A phenylalanine at the start of a helix marks the binding site on this PIN domain protein, with isoleucines nearby and glutamates around the edges. The binder is a 72-residue minibinder.

Target sequence: MPVANSRYLIDNNLFIAATKSGWTRSTDLLTYLLDGPFELIGDEALYFEYDKWAKILGAHDLFNYLARRVIINNPTEGEISKCTPFFETGFADIIHAATCLGVDAVLITNDNHFNEIKKSKLIEVWSITEAIKRLSPPINPP

Starting binder sequence: MFPEEVLSFYAKRGAGNYIQFEFFFEFAVKNKDSGLSFEELFEKAKEEFKKKYPKKFDEELFEEFRKYLLKN

Structure prediction before any mutation:
């Protein structure tokens, strides 16, 4: 099945996984998402998280590319309300989930804070490993 | 007065001042069992935010937020 019309919200832990330890399969996935025909969706919380981690990791060029590529689509109160019961805390996590609910985006994350909302099927949540299996990003030979 | 109301006000107010809302939300979660009154909790959160982020502190926004919480 082609995935050309799919929307994704890329949690910052993929950004971290793609940059922290050199070139990995997470880097292949992130590059594929950034360069591919996908709609990359974000929220205000995601922007601040990317900025923070780009500074920590020294990944300013990658952050700038992400910031240009990601379309900000903040969630409504109703979407936030529907997502809130699945979280004990995590202001940003709730906002990301609500954003995905509002625009029917897949959340790509390894954070187990999303396990309850994933089980509920209110939103589609893929681990990094699941995203690699489903999207089959090209392996870069370097 | 609780973390849910912070999220509600953030959603209604719109984007902007994310750091203040995130701070207040996390402060409210951390202190939910403290026994502090609404006024004590709000003033404490405001003072701690002002110390940590003095250049981002917006008194008018905090007053707007206070009024919202009192009405709801």
């Amino acid at each position: 099945m082609p995935v050309a019309n799919s929307r994704y919200l890329i949690d910052n832990n993929l950004f971290i996984a793609a940059t922290k330890s050199g070139w990995t399969r997470s880097t292949d996935l992130l590059t594929y998402l950034l360069d591919g025909p996908f709609e990359l969706i974000g929220d205000e919380a995601l922007y601040f998280e990317y900025d923070k981690w780009a500074k920590i990791l020294g990944a300013h060029d990658l952050f700038n590319y992400l910031a240009r590529r990601v379309i900000i689509n903040n969630p409504t109160e109703g979407e936030i309300s529907k997502c809130t019961p699945f979280f004990e805390t995590g202001f940003a996590d709730i906002i990301h989930a609500a954003t995905c609910l509002g625009v029917d985006a897949v959340l790509i994350t390894n954070d187990n804070h999303f396990n309850e909302i994933k089980k509920s099927k209110l939103i589609e949540v893929w681990s990094i490993t699941e995203a690699i299996k489903r999207l089959s990003p090209p392996i870069n030979p370097p | 007065m609780f973390p849910e109301e912070v999220l509600s006000f953030y959603a209604k107010r719109g984007a902007g001042n994310y750091i203040q809302f995130e701070f207040f939300f996390e402060f409210a979660v951390k202190n939910k069992d403290s026994g502090l009154s609404f006024e004590e909790l709000f003033e404490k959160a405001k003072e701690e935010f002002k110390k940590k982020y003095p250049k981002k502190f917006d008194e008018e926004l905090f007053e707007e937020f206070r009024k919202y919480l009192l009405k709801n």

All structures and outcomes are computed rather than measured, so each change in binding is a prediction drawn from the modelled interface.

That phenylalanine is the target's Phe91, and the binder's first two helices and their connecting loop lie around it. Every binder residue discussed is numbered 38 or lower, and every target residue 44 or higher. Each candidate is built on the incumbent, the best design so far, and ranked against it. Mutations come in pairs, so explanations are inferences.

## Candidate 1

The binder receives isoleucine in place of Val29, which grazes the target's Thr89, and lysine in place of Phe38, which has no steady target contact. The candidate ranks better and becomes the incumbent. Ile29 brushes Glu88 and Thr89, Lys38 makes no lasting contact, and Glu26 loses its hydrogen bond to the Phe91 backbone. These contacts do not explain the gain.

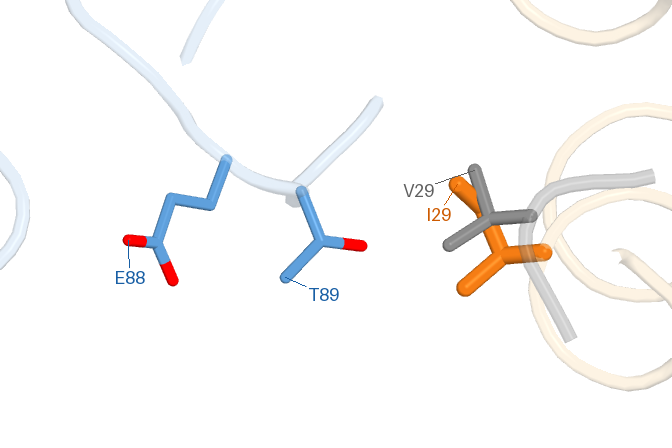
Isoleucine in place of Val29 near Glu88 and Thr89, with the old side chain gray, the new one orange and target residues blue. Dashes in these pictures mark polar contacts in a single prediction; the text follows the consensus of the predictions, so the two can differ.

## Candidate 2

This candidate has tyrosine in place of Ala11, which packs against Glu77, and isoleucine in place of Glu22, which rests on Phe91. It ranks far worse, and no reliable binding pose emerges. Tyrosine may be too bulky for the space, or the β-branched isoleucine may suit the second helix poorly.

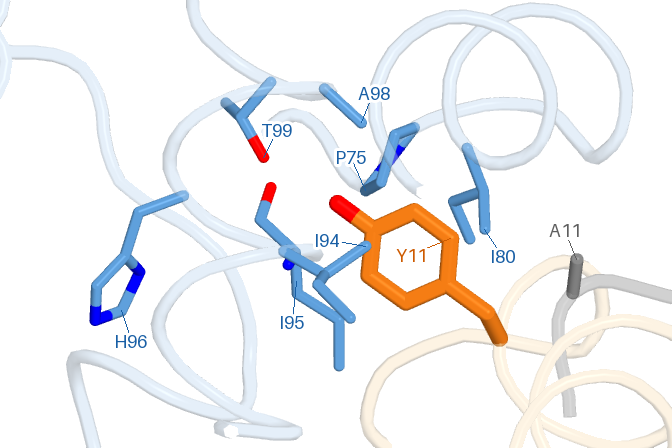
Tyrosine in place of Ala11, laid onto the earlier pose, with target residues including Pro75, Ile80 and Ile95.

## Candidate 3

Isoleucine goes in place of Tyr18, which spans Glu44, Ala45, Phe48, Phe91 and Ile95, and leucine in place of Phe25, another neighbor of Phe91. The result ranks far worse and cannot be placed with confidence. Both new side chains are hydrophobic, but they probably cover less of the target than the rings do.

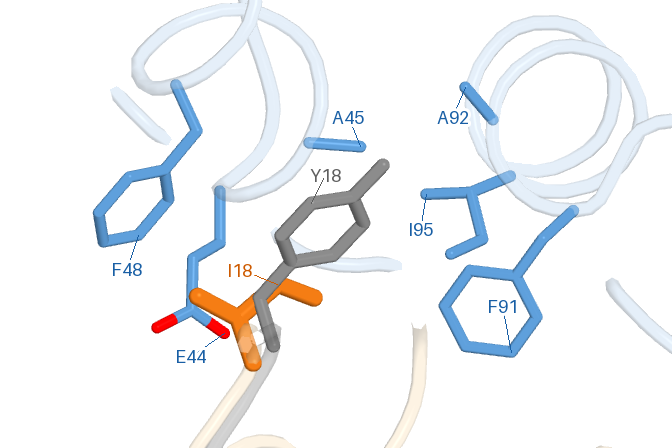
Isoleucine in place of Tyr18, laid onto the earlier pose, with the target's Glu44, Ala45, Phe48 and Phe91.

## Candidate 4

The mutations are alanine in place of Gly14, a loop residue grazing Glu44, and arginine in place of Tyr18, which lies against Phe48 and Phe91. The pair ranks far worse, with an uncertain pose. Despite nearby glutamates, arginine may be a poor partner for this largely nonpolar patch, and alanine may restrict the loop.

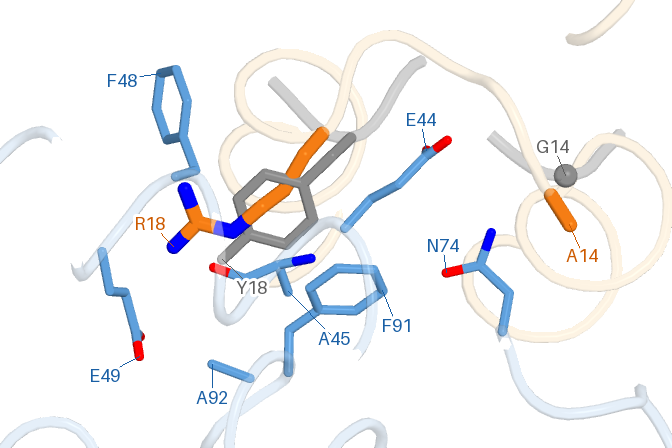
Arginine in place of Tyr18 and alanine in place of Gly14, with the target's Glu44, Phe48, Glu49 and Phe91.

## Candidate 5

Alanine stands in place of Gly16, whose backbone hydrogen-bonds to Glu44, and leucine in place of Glu22, beside Phe91. This too ranks far worse, leaving the binder's position unresolved. The loop may need a backbone shape that glycine adopts easily, although the leucine could equally be responsible.

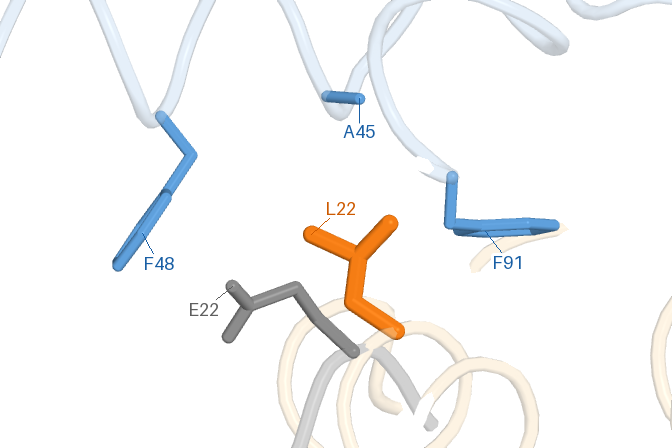
Leucine in place of Glu22, with the target's Ala45, Phe48 and Phe91.

## Candidate 6

The second helix takes aspartate in place of Tyr18, which reaches from Glu44 to Phe91, and tyrosine in place of Phe21, which only skims Phe91. The candidate ranks far worse and has no dependable pose. Aspartate removes a ring and would bring negative charge close to Glu44, both plausible penalties.

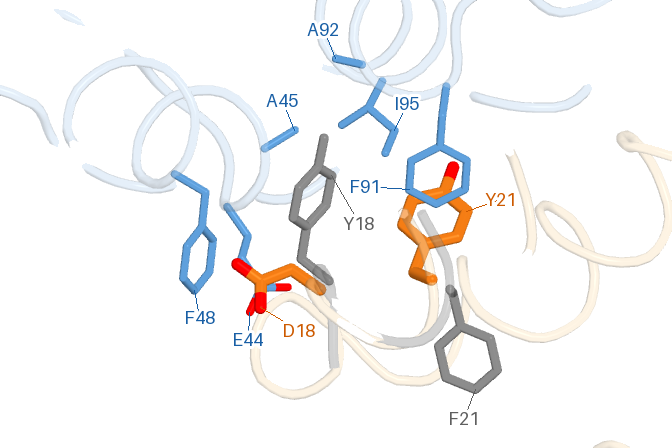
Aspartate in place of Tyr18 and tyrosine in place of Phe21, laid onto the earlier pose, with the target's Glu44, Phe48 and Phe91.

## Candidate 7

Histidine goes in place of Asn17, whose backbone hydrogen-bonds to Glu44, and valine returns in place of Ile29, which brushes Glu88 and Thr89. The design ranks better and takes over as incumbent, carrying Lys38 along. His17 only grazes Glu44 and Val29 only grazes Thr89, but Ala15 now meets Asn74 and Phe25 meets Gly90. A small adjustment in fit may account for the gain, and the isoleucine appears dispensable.

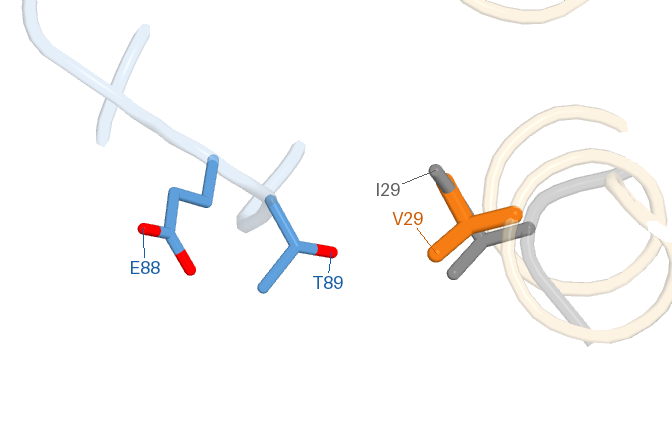
Valine in place of Ile29, near the target's Glu88 and Thr89.

## Candidate 8

Here aspartate is in place of Ala15, which lies against Asn74, and valine in place of Glu26, which lightly touches Thr89, Gly90 and Phe91. The combination ranks far worse, without a trustworthy pose. An acidic loop residue could be repelled by the target's Glu44, while valine is a weak helix former and offers no side-chain hydrogen bond.

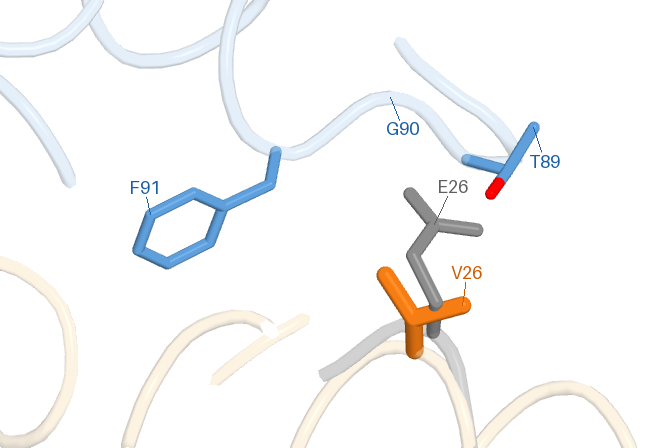
Valine in place of Glu26, laid onto the earlier pose, with the target's Thr89, Gly90 and Phe91.

## Candidate 9

Arginine is put in place of Tyr10, which hydrogen-bonds to Glu44 and packs against Phe91 and Ile95, and serine in place of Ala15, next to Asn74. The candidate ranks far worse, and its placement is unreliable. Arginine might pair with Glu44 but would probably fit the hydrophobic neighbors less well than a ring.

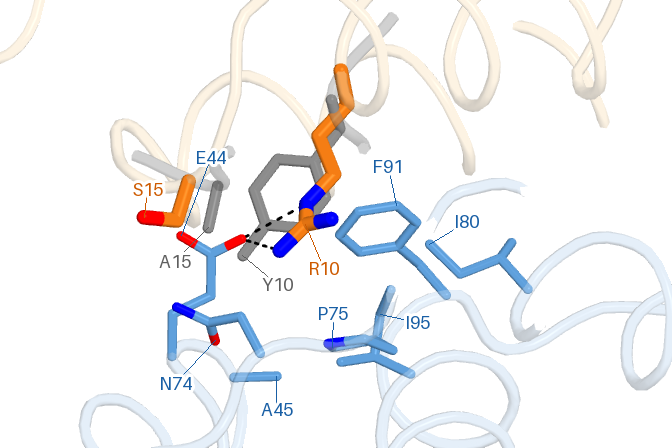
Arginine in place of Tyr10 and serine in place of Ala15, with the target's Glu44, Asn74, Phe91 and Ile95.

## Candidate 10

This design carries tyrosine in place of Leu7, which nestles among Ile80, Phe91 and Ile94, and arginine in place of Glu26, at the fringe of Thr89, Gly90 and Phe91. It ranks worse. The pose shifts, with Tyr7 hydrogen-bonding to Asn74 and contacting Pro75, Ile80 and Ile95, and Arg26 lying on Phe91. Glu4 and Phe25 reach Ile80, but Tyr10 loses Glu44 and Ile95, and Ala11 leaves Glu77. The larger ring may push the binder into a less favorable arrangement.

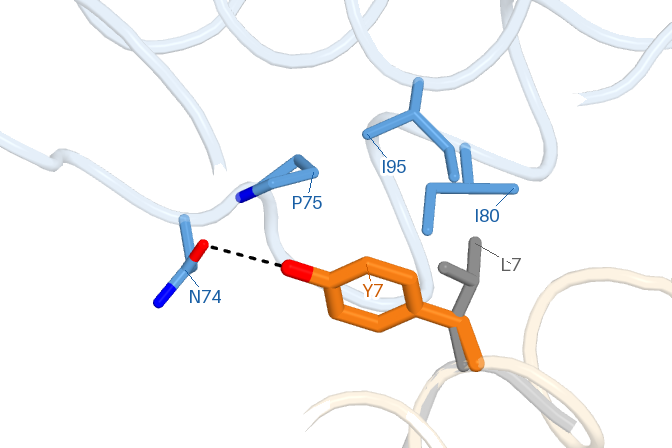
Tyrosine in place of Leu7, with the old binder laid onto the new pose, beside the target's Asn74, Pro75, Ile80 and Ile95.

## Candidate 11

The pair is aspartate in place of Glu4, which grazes Thr84, and alanine in place of Tyr18, which covers Glu44, Ala45, Phe48 and Phe91. The candidate ranks worse. Asp4 remains marginal, and Ala18 keeps Glu44 and Ala45 but reaches neither phenylalanine. Hydrogen bonds appear from the His17 and Ala18 backbones to Glu44, and from Glu26 to Thr89 and the Phe91 backbone, yet they apparently cannot make up for the lost aromatic packing.

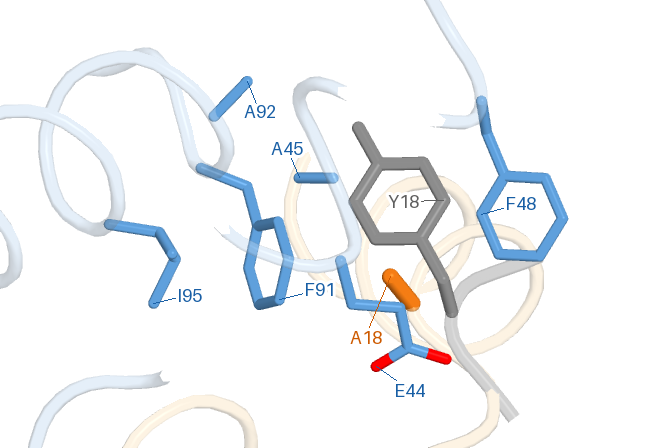
Alanine in place of Tyr18, with the target's Glu44, Ala45, Phe48 and Phe91.

## Candidate 12

The first helix has phenylalanine in place of Tyr10, a partner of Glu44, Phe91 and Ile95, and serine in place of Ala11, beside Glu77. These mutations rank far worse and yield no convincing pose. Phenylalanine cannot make the hydroxyl's bond to Glu44, and serine adds polarity and weakens helices. Their effects cannot be separated.

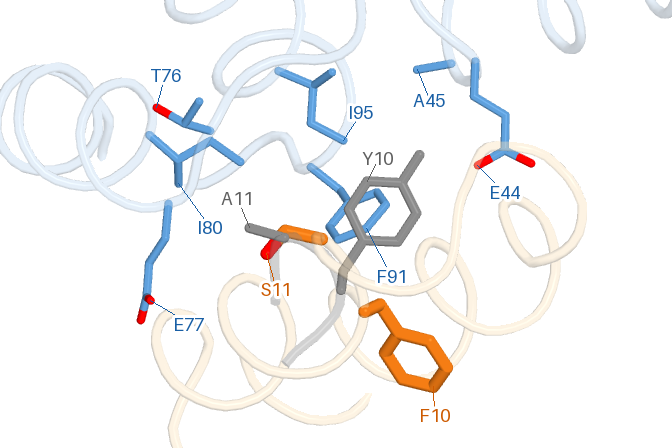
Serine in place of Ala11 and phenylalanine in place of Tyr10, laid onto the earlier pose, with the target's Glu44, Glu77, Phe91 and Ile95.

## Candidate 13

Phenylalanine sits in place of Leu7, amid Ile80, Phe91 and Ile94, and tyrosine in place of Phe25, which rests on Gly90 and Phe91. The design ranks far worse. Phe7 keeps the leucine's partners, while Tyr25 retains Phe91 but not Gly90. Ala15 leaves Asn74, Tyr18 gains Ile95, and the His17 backbone bonds to Glu44. Such modest changes do not explain so large a drop.

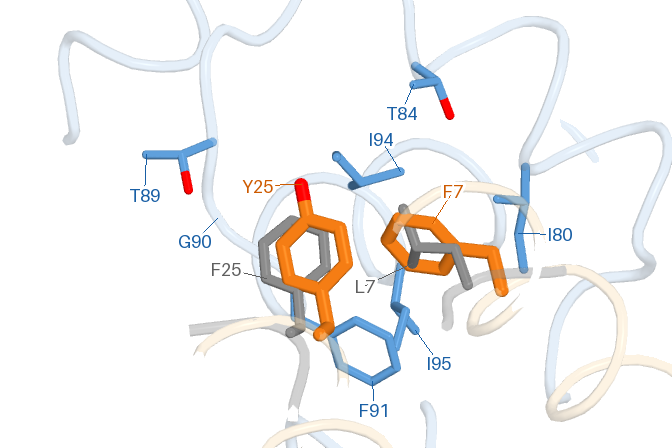
Phenylalanine in place of Leu7 and tyrosine in place of Phe25, with the target's Ile80, Gly90, Phe91 and Ile94.

## Candidate 14

Tyrosine goes in place of Glu4, in light contact with Thr84, and methionine in place of Glu26, in light contact with Thr89, Gly90 and Phe91. The candidate ranks far worse and lacks a credible pose. The glutamates' slight contacts give little clue why, though these rim positions may prefer polar side chains.

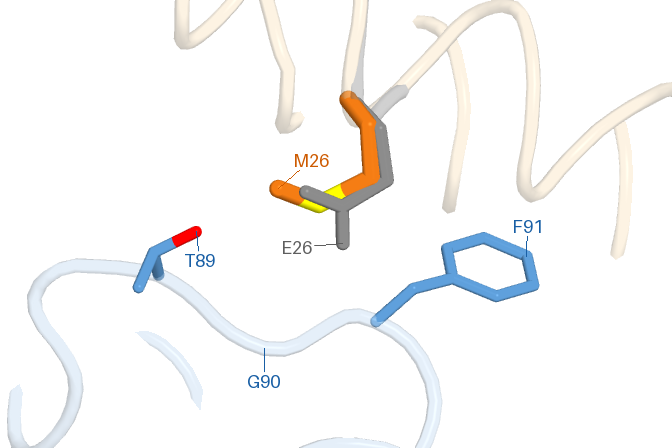
Methionine in place of Glu26, laid onto the earlier pose, with the target's Thr89, Gly90 and Phe91.

## Candidate 15

The binder takes asparagine in place of Gly16, whose backbone bonds to Glu44, and tryptophan in place of Phe25, which lies over Gly90 and Phe91. It ranks far worse. Trp25 keeps both partners and adds Thr89, but Phe21 comes away from Phe91, and Asn16 merely brushes Glu44. The larger ring may crowd its neighbor, or the loop may fit less well without glycine.

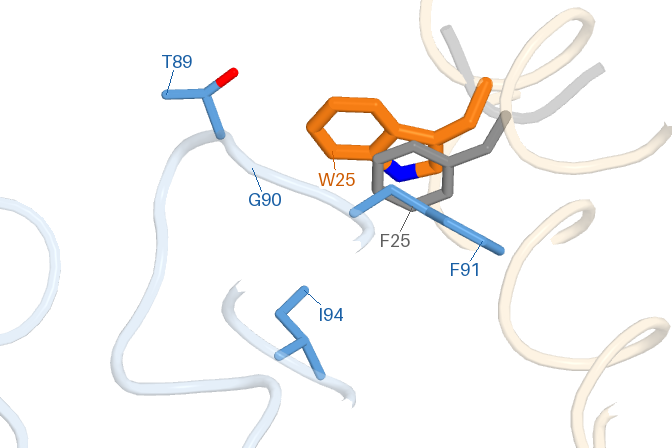
Tryptophan in place of Phe25, with the target's Thr89, Gly90, Phe91 and Ile94.

## Candidate 16

Threonine is in place of Val6, which skims Phe91, and alanine in place of Tyr10, which engages Glu44, Phe91 and Ile95. The outcome ranks far worse. Thr6 has no steady contact, and Ala10 retains only Phe91. Tyr18 trades Phe48 for Asn74, which Ala15 loses, and the Tyr18 backbone and Glu26 gain hydrogen bonds to the target. Removing the ring probably leaves a gap that neighboring residues fill poorly.

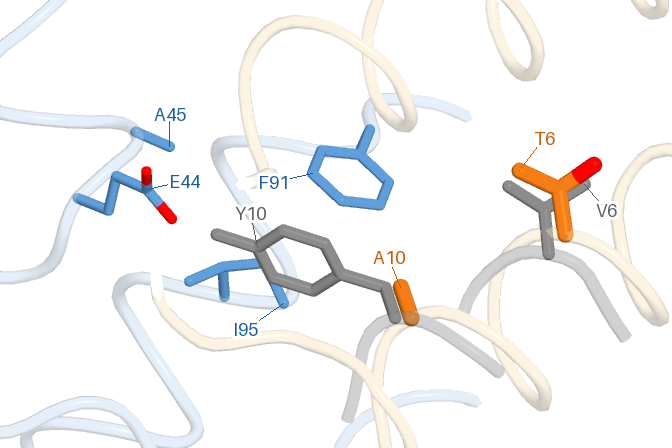
Alanine in place of Tyr10 and threonine in place of Val6, with the target's Glu44, Ala45, Phe91 and Ile95.

## Candidate 17

This candidate has lysine in place of Ala11, next to Glu77, and proline in place of Tyr18, which contacts Glu44, Ala45, Phe48 and Phe91. It ranks far worse, with no settled pose. Proline removes the aromatic surface and constrains the backbone, which could outweigh any attraction between lysine and Glu77.

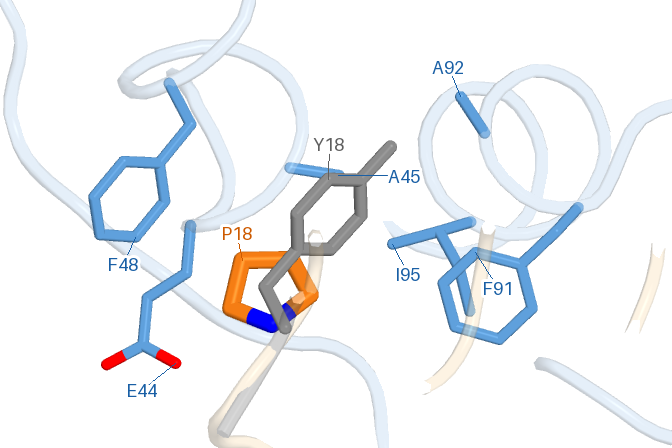
Proline in place of Tyr18, with the target's Glu44, Ala45, Phe48 and Phe91.

## Candidate 18

Alanine stands in place of Leu7, which touches Ile80, Phe91 and Ile94, and tyrosine in place of Glu26, which grazes Thr89, Gly90 and Phe91. The pair ranks worse. Ala7 reaches only Phe91, while Tyr26 packs against that residue and hydrogen-bonds to its backbone. Glu4, Ala11 and Phe25 pick up Thr84, Thr76 and Ile94, respectively, but Ser8 loses its bond to Glu77. Alanine probably underfills the space beside the target's isoleucines.

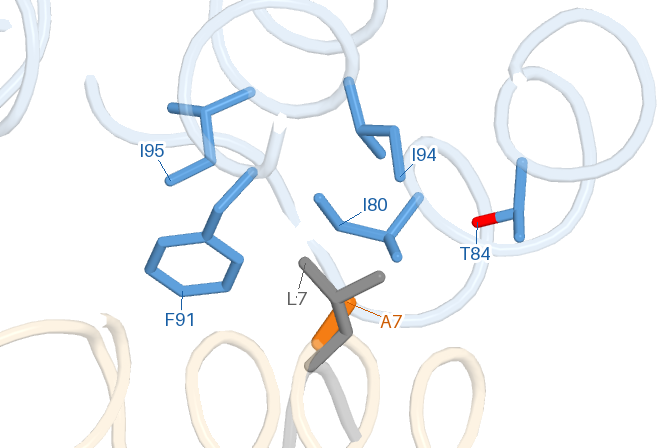
Alanine in place of Leu7, with the target's Ile80, Phe91 and Ile94.

## Candidate 19

The first helix receives phenylalanine in place of Ser8, which hydrogen-bonds to Glu77, and isoleucine in place of Ala11, which packs against the same residue. The candidate ranks better and becomes the incumbent. Phe8 lies against Glu77 and Ile80, and Ile11 against Pro75 and Ile80. Leu7 gains Ile95 and Glu4 hydrogen-bonds to Thr84, while Tyr10 and Gly16 lose their bonds to Glu44 and Ala15 leaves Asn74. Fuller nonpolar coverage of Ile80 seems to outweigh these losses, though neither mutation can be credited alone.

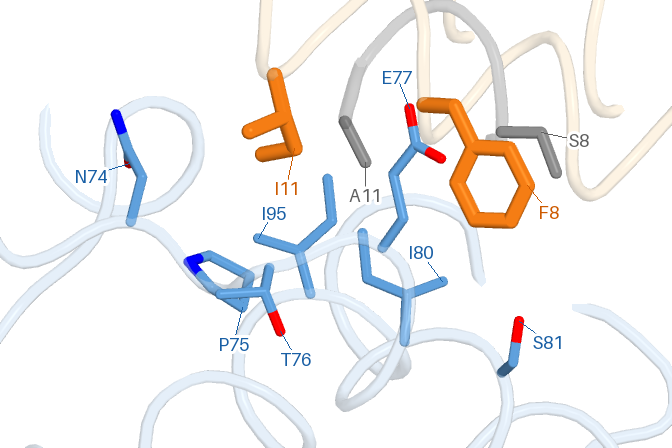
Isoleucine in place of Ala11 and phenylalanine in place of Ser8, with the target's Pro75, Glu77, Ile80 and Ile95.

## The final design and the site's preferences

Candidate 19 is the best overall. It ranks far better than the start, has a confidently predicted interface, and differs from the start by Phe8, Ile11, His17 and Lys38.

Final binder sequence: MFPEEVLFFYIKRGAGHYIQFEFFFEFAVKNKDSGLSKEELFEKAKEEFKKKYPKKFDEELFEEFRKYLLKN

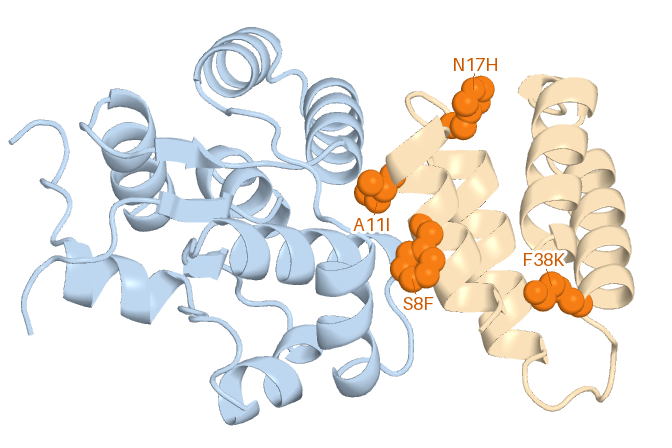
The whole final complex, with the target pale blue, the binder pale orange and side chains that differ from the start as orange spheres.

The predictions favor a hydrophobic, largely aromatic enclosure for the target's Phe91, formed by the binder's Leu7, Tyr10, Tyr18, Phe21 and Phe25, with Glu22 alongside. Tyr10 also covers Glu44, Ala45 and Ile95. Tyr18 lies across Ala45, Phe48 and Ala92 and hydrogen-bonds to Glu49, with Ile19 adding to the Phe48 contact. Every candidate that replaces Leu7, Tyr10, Tyr18 or Phe25 ranks lower, even with a similar side chain, although each carries a second mutation.

Around the target's Pro75 and Ile80, the predictions favor an aromatic residue at binder position 8 together with a medium-sized aliphatic one at 11. At the rim, the best design keeps polar partners: Glu4 with Thr84, Lys12 in a salt bridge with Glu77, and Glu26 with Thr89. His17 and Lys38 are retained without a clear interface role.

The predictions argue against shrinking or charging the central rings, changing the size of Leu7 or Phe25, and replacing the loop's Gly14, Ala15 or Gly16. Extra hydrogen bonds do not appear to compensate for lost packing, so close nonpolar fit around Phe91 and Ile80 is what this target is predicted to reward most.